# Shaping a nanobody against a bacterial nucleotidyltransferase domain-containing protein

A methionine at the very start of the chain marks the site on this target, a bacterial nucleotidyltransferase domain-containing protein. Nearby lie a hydrophobic helix face and a strand close to the C-terminus.

Target sequence: MKDTGLSVATINILVEAFSKYPEIDDVILYGSRAKGNYTSRSDIDLVVKGIISRHIISKILLDLDDSDILYSVDLQSYNDLKNQELIDHIDRVGIVLYKK

Starting nanobody: QVQLVESGGSLVQPGGSLRLSCAASGRTSSILVMGWFRQAPGKEREFVAAISWQDDDTNYADSAKGRFTLSRDNTKNTVYLQMNSLKPDDTAVYYCAALRSYLYTDEPEAYNYWGQGTQVTVSS

Folding the sequences together gives this model.
């Protein structure tokens, strides 16, 4: 299994937050943690698939801000992505962290 | 709910081979990782191997490397543990387990679902 640098405790915080929203189909990790070249200060770069509004994104980020999570989380809807190089990166190296 | 059912446990001689199966049913679309643990009498449950549903990436305990092979058949929601060169120390109840999250972990407490176990006995 790939080394993302994310502990069980961190993954549990993320999964608890995502599980509140049935609109989420998949949550995909990308960026340095998906590539395995993260540092101790690296963000958690996430994209969500599903029927996802900006309201739901904001609610999830508020929930994570209230949690014990130690990292900054970057959360976007897959369907809102416009940068083709980013889309290709996610499709090639992305790791599904959570499925509904 | 996910139900996991192990099968294939048997009595074999040292040096022999055995193939265990674990069939998943119910809400199987939520499974991202499946693995095997084992527990010998009087010992703690120990990690054997795990496989990712999304890319067939595997992870093995040191005791299993080179002797055991984990594979899966998504058309039947089943994982297989092929065990070769079996030793008396491999005698245990083997448990199938599944995760809803993509985790790098050999900790049994992290796994969401468990089977009932299948007995493997290696003795002459």
């Amino acid at each position: 299994m790939k080394d993302t640098g994310l502990s069980v405790a961190t993954i549990n915080i993320l999964v608890e937050a995502f599980s509140k929203y049935p609109e989420i189909d998949d949550v995909i990790l990308y960026g340095s943690r998906a590539k395995g070249n993260y540092t101790s200060r690296s963000d958690i770069d996430l994209v969500v698939k599903g029927i996802i509004s900006r309201h739901i994104i904001s609610k999830i980020l508020l929930d994570l801000d209230d949690s014990d999570i130690l990292y900054s989380v970057d959360l976007q809807s897959y369907n809102d992505l416009k940068n083709q190089e980013l889309i290709d990166h996610i499709d090639r190296v992305g790791i599904v962290l959570y499925k509904k | 709910q996910v139900q996991l059912v192990e099968s294939g446990g048997s009595l074999v001689q040292p040096g022999g081979s055995l193939r265990l199966s674990c069939a998943a049913s119910g809400r199987t679309s939520s499974i991202l990782v499946m693995g095997w643990f084992r527990q010998a009498p009087g010992k703690e449950r120990e990690f054997v191997a795990a496989i990712s549903w999304q890319d067939d990436d595997t992870n093995y305990a040191d005791s299993a490397k080179g002797r055991f092979t984990l594979s899966r058949d998504n058309t039947k929601n089943t994982v297989y543990l092929q065990m070769n060169s079996l030793k008396p120390d491999d005698t245990a109840v083997y448990y199938c387990a599944a995760l809803r999250s993509y985790l790098y972990t050999d900790e049994p407490e992290a796994y969401n679902y468990w089977g009932q176990g299948t007995q493997v006995t290696v003795s002459s």

All structures here are modelled, so every effect on binding is a prediction rather than a measurement. Numbering runs sequentially along each chain and follows no antibody scheme. Residues belong to the nanobody unless marked as the target's.

At the start, L32 in CDR1 and Q54 in CDR2 meet the target's strand, and V33 touches target M1. In CDR3, Y102 reaches both the strand and the N-terminal loop, while L103 meets the helix. Each variant is made from the working design, the best one so far.

## L32D + N59L + A110T

Does L32D + N59L + A110T improve complementarity with the target? No, predicted binding worsens, and the starting design stays. L32 rests on target V96, L97, Y98 and K99, while N59 and A110 only graze the site. The variant has no reliable pose. Placing aspartate's charge against a largely hydrophobic strand is a plausible cost, though untested alone.

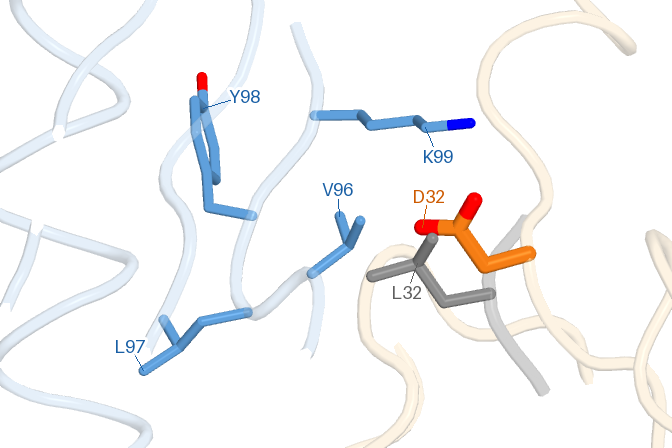
L32D beside target V96, L97, Y98 and K99, with the old side chain gray, the new one orange and target residues blue. The close-ups each come from a single predicted structure, whose polar contacts are dashed; the discussion ignores those that don't recur across predictions.

## V33I + W53L

Is it true that V33I + W53L would impair recognition? No, predicted recognition improves, and both replacements enter the working design. I33 lies against target M1 as valine does, and position 53 in CDR2 has no lasting target contact before or after. The contacts do not explain the gain.

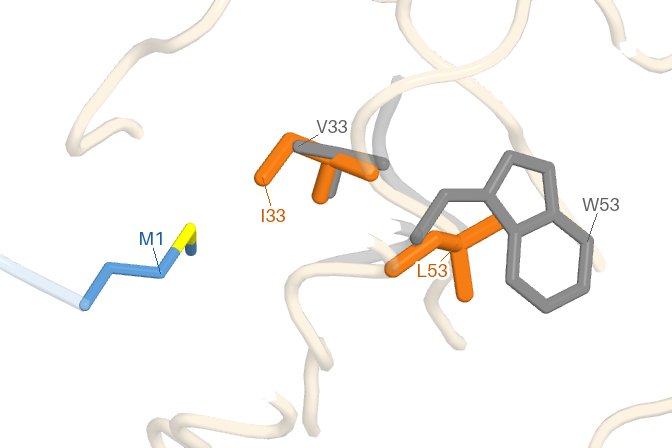
V33I + W53L, shown with target M1.

## Q54S + R100L

How does Q54S + R100L stack up against the working design? It falls far behind in predicted binding and is dropped. Q54 touches target V96 and hydrogen-bonds to its backbone, while R100 in CDR3 hydrogen-bonds to target Y98. The variant cannot be placed with confidence. Serine may be too short for the first bond, and leucine's side chain cannot form the second.

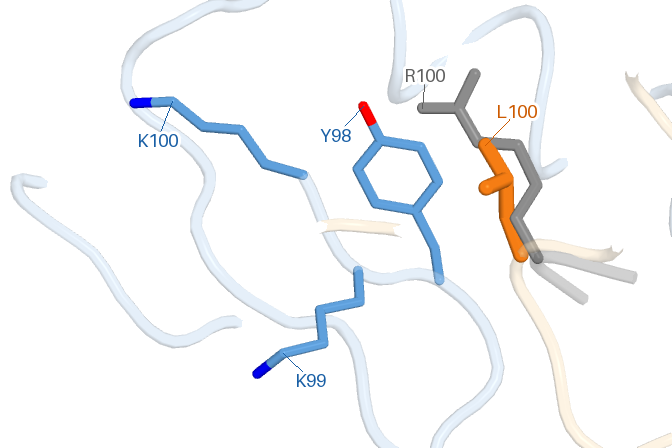
R100L near target Y98, K99 and K100.

## T58W + Y102W

Is binding worse or better with T58W + Y102W? It is predicted to be far worse, so neither is kept. T58 in CDR2 only brushes target M1. Y102 nestles against target K2, I95 and L97, hydrogen-bonding to the backbones of K2 and L97. No dependable pose emerges, perhaps because tryptophan is bulkier and lacks tyrosine's hydroxyl.

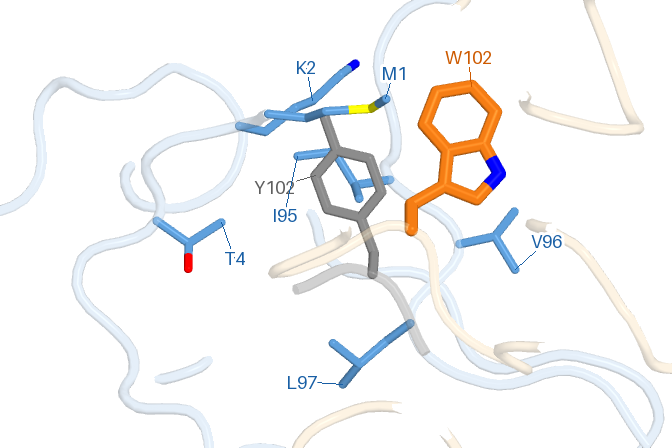
Y102W among target M1, K2, T4 and I95 to L97.

## L32I + R100F + Y102W

Does L32I + R100F + Y102W give a better fit? No, modelled binding worsens sharply, and the variant is discarded. All three original residues touch the target's strand, and their successors' positions are uncertain. Altered branching at 32 and new ring systems at 100 and 102 may together disturb that fit.

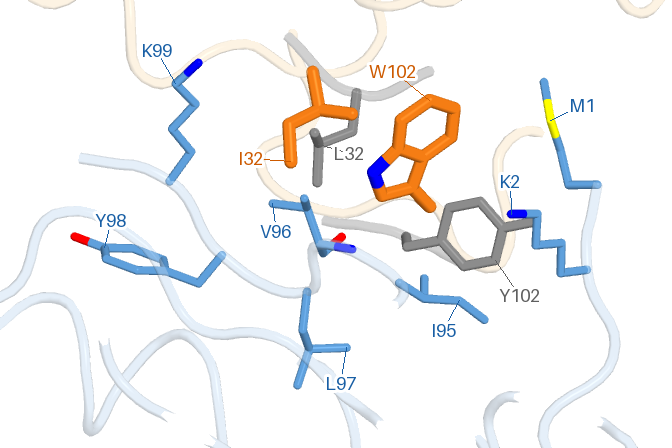
Y102W and L32I with target M1, K2 and I95 to K99.

## N59T + L103V

Is it true that N59T + L103V would weaken recognition? No, predicted recognition stays about steady, and the working design is unchanged. V103 keeps leucine's contacts with target V8 and I11, and T59, like asparagine, skims target M1. A110 loses its packing against target V8. A smaller hydrophobic residue seems adequate at 103.

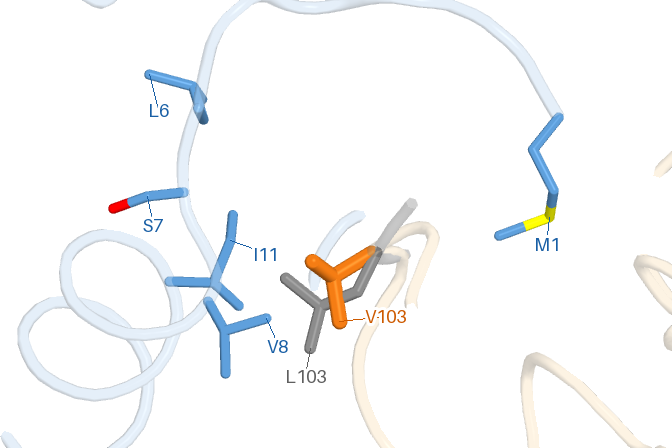
L103V near target L6, S7, V8 and I11.

## S30R + T105V + E107I

How does S30R + T105V + E107I compare with the working design? It trails far behind in computed binding and is set aside. S30 in CDR1 lightly touches target K99 and K100, while T105 and E107 in CDR3 graze target V8. The variant finds no convincing pose. Arginine might repel the lysines, but such faint contacts leave the cause open.

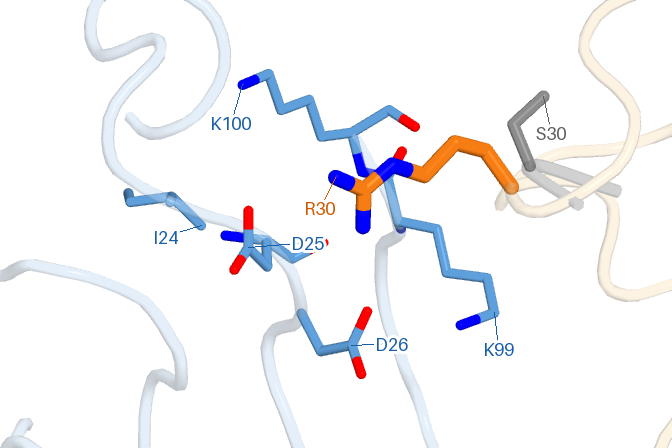
S30R laid onto the earlier design's pose, near target I24, D25, D26, K99 and K100.

## L32F + S101M + E107M

Is binding worse or better with L32F + S101M + E107M? The prediction is far worse, and none is retained. L32 sits on the target's strand, S101 in CDR3 brushes target I11, V15 and L97, and E107 is peripheral. The new contacts are uncertain, but a rigid phenyl ring may fit poorly in leucine's place.

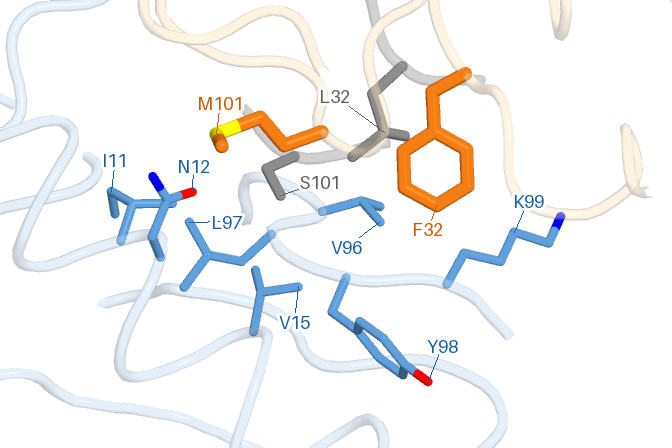
L32F and S101M with target I11, N12, V15 and V96 to K99.

## S29Q + N59W

Does S29Q + N59W improve complementarity? No, predicted binding falls steeply, and the working design stands. S29 in CDR1 just reaches target K99, as N59 does target M1. The variant has no trustworthy placement. Tryptophan could crowd the target's N-terminus, although the old contacts explain little.

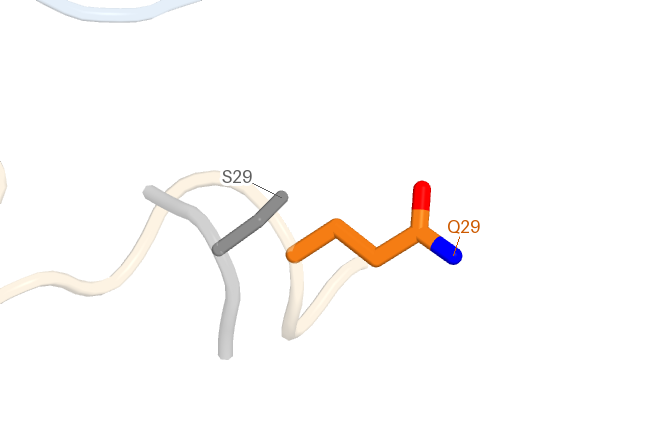
S29Q, with no target residue close enough to be drawn.

## Y102S + L103F

Is it true that Y102S + L103F would impair recognition? Yes, predicted recognition suffers greatly, and the pair is dropped. Y102 spans the target's loop and strand, and L103 lies on target V8 and I11. With no reliable new pose, one can only infer that serine leaves a gap or phenylalanine crowds the helix.

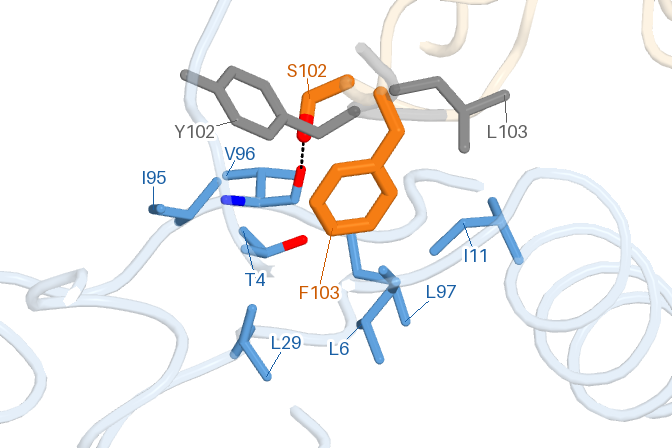
Y102S + L103F with target T4, L6, I11, L29 and I95 to L97.

## R27Q + D57M + Y102M

Where does R27Q + D57M + Y102M stand against the working design? It is far behind in modelled binding and is not kept. R27 in CDR1 grazes target K100, and D57 in CDR2 grazes target M1 and K2. The variant's pose is unresolved. Losing the well-connected ring and hydroxyl of Y102 seems the likeliest cause.

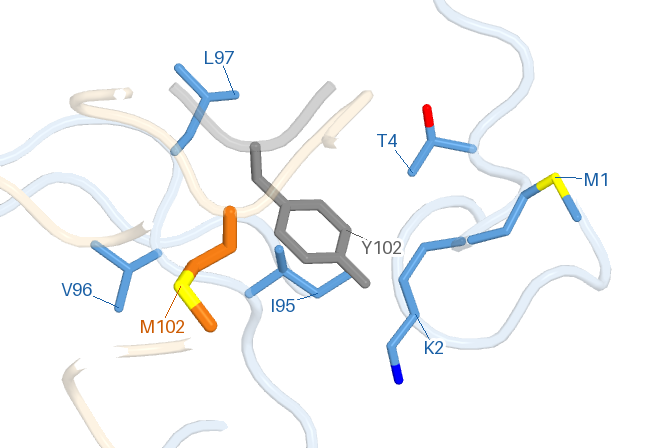
Y102M among target M1, K2, T4 and I95 to L97.

## S101V + A110N

Is binding worse or better with S101V + A110N? It is predicted to be better, and both join the working design. V101 settles onto target I11 and V15, which serine hardly reaches. N110 trades alanine's packing on target V8 for light contact with target V8 and N12. Elsewhere, R100 gains a hydrogen bond to the backbone of target K99, and Y102 reaches target M1. Matching valine to the hydrophobic helix plausibly helps, though the replacements are not separated.

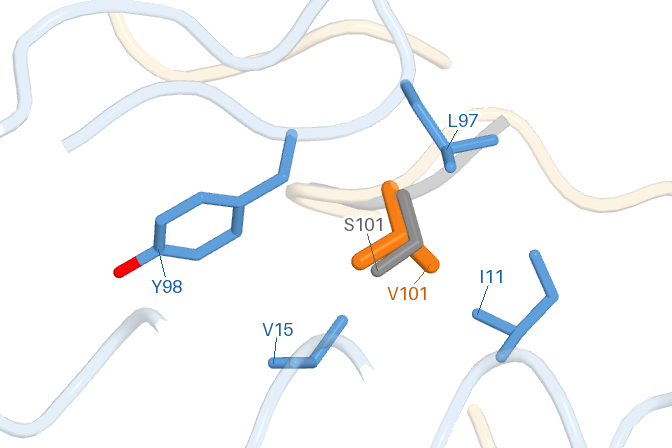
S101V beside target I11, V15, L97 and Y98.

## S30N + I33V + V101F

Does S30N + I33V + V101F improve the fit? Yes, computed binding improves, and this becomes the working design. N30 now rests against target K99, the restored V33 still meets target M1, and F101 packs against target I11 but no longer V15. Y102 gains contact with target T4 and N110 with target V8, while R100 loses its bond to target K99. No single replacement can take the credit.

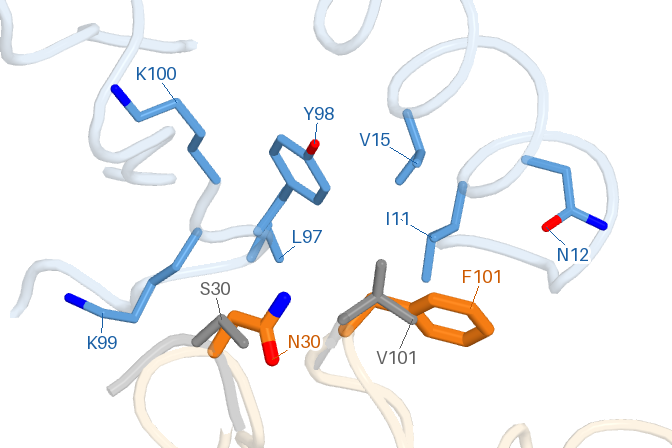
V101F and S30N with target I11, N12, V15 and L97 to K100.

## V33I + L99M + D106Y

Is it true that V33I + L99M + D106Y would hinder recognition? Yes, predicted recognition is impaired, so the working design stays. I33 still touches target M1, and CDR3 positions 99 and 106 have no steady target contact in either form. Yet L32, D57 and N110 lose their packing on target Y98, M1 and V8, respectively. This suggests an indirect shift in the binding loops.

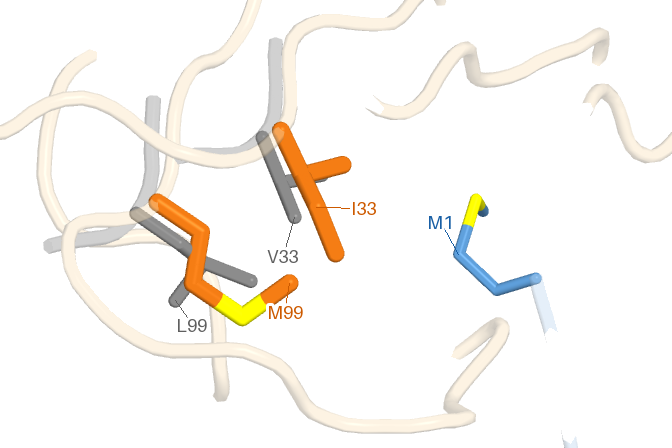
V33I and L99M, shown with target M1.

## N59L + F101V

How does N59L + F101V stack up against the working design? It comes out ahead in predicted binding, and both are carried forward. L59 keeps asparagine's current packing on target M1 but gives up a hydrogen bond to that residue's backbone. V101 keeps contact with target I11. Q54 now reaches target I95, and target K2 gains a salt bridge with D57 and packing from Y104. The pair may let neighbouring residues settle closer.

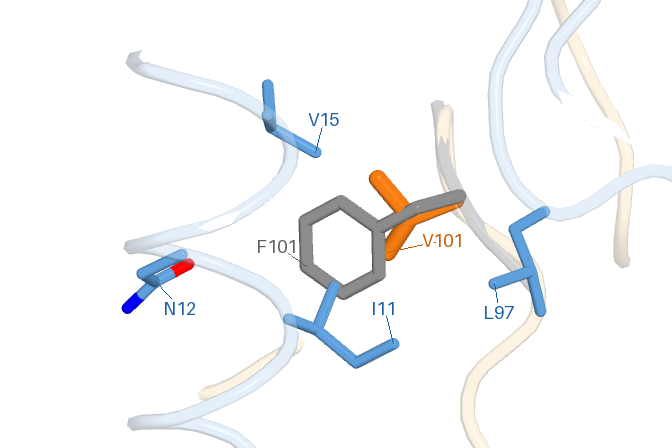
F101V beside target I11, N12, V15 and L97.

## V101G + N110L

Is binding worse or better with V101G + N110L? It is expected to be far worse, and neither is adopted. V101 and N110 meet the helix at target I11 and V8, and the variant cannot be reliably positioned. Glycine removes a hydrophobic side chain and may loosen CDR3, though L110 could also contribute.

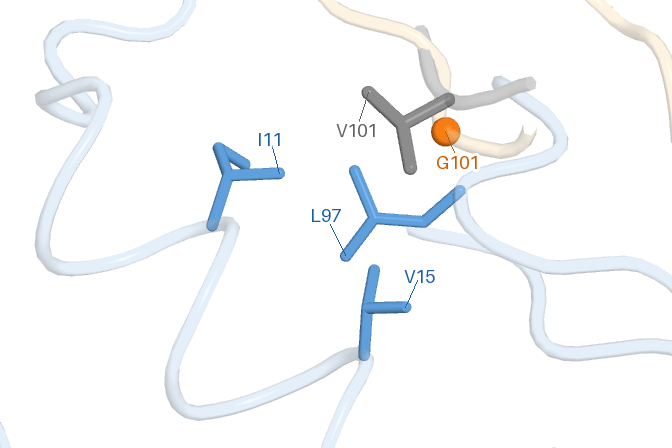
V101G near target I11, V15 and L97.

## V33I + R100Y

Does V33I + R100Y improve complementarity? No, predicted binding is about the same, and the working design is retained. I33 maintains contact with target M1. Y100 only skims target L97 and Y98, as arginine does by this stage, which may explain the tolerance. L32 loses its packing on target Y98, and Y102 on target M1.

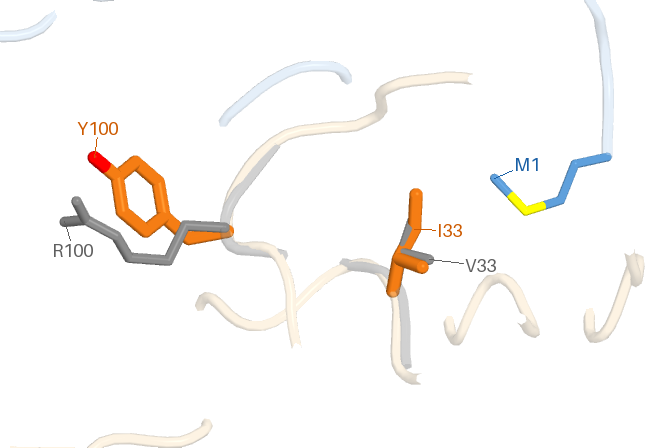
V33I + R100Y, shown with target M1.

## The resulting nanobody

The best design is the one reached with N59L + F101V. It differs from the start by S30N + W53L + N59L + S101V + A110N and is predicted to bind far better, with a confidently modelled interface.

Final sequence: QVQLVESGGSLVQPGGSLRLSCAASGRTSNILVMGWFRQAPGKEREFVAAISLQDDDTLYADSAKGRFTLSRDNTKNTVYLQMNSLKPDDTAVYYCAALRVYLYTDEPENYNYWGQGTQVTVSS

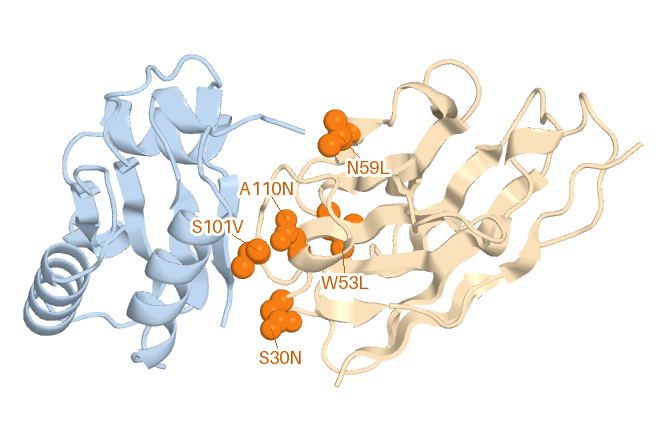
The whole final complex, with the target pale blue, the nanobody pale orange and side chains that differ from the start as orange spheres.

## What this target wants from a binder

The predictions favor tyrosine at 102, linking the backbones of target K2 and L97. Along the target's strand they favor leucine at 32 for packing and glutamine at 54 for a hydrogen bond, with N30 beside target K99. Every variant replacing L32, Q54 or Y102 fares worse, though always alongside other replacements.

Against the target's helix, they favor hydrophobic side chains: valine or phenylalanine at 101, and leucine or valine at 103, supported by N110. Around target M1, the favored arrangement combines aliphatic V33 and L59, aromatic Y104 and a backbone hydrogen bond from T58, while acidic D57 pairs with target K2.

More tentatively, since replacements come in groups, the predictions argue against tryptophan at 58 or 59, arginine at 30, and glycine or methionine at 101. Even positions without steady target contact deserve care, because changes there accompany both gains and losses in predicted binding.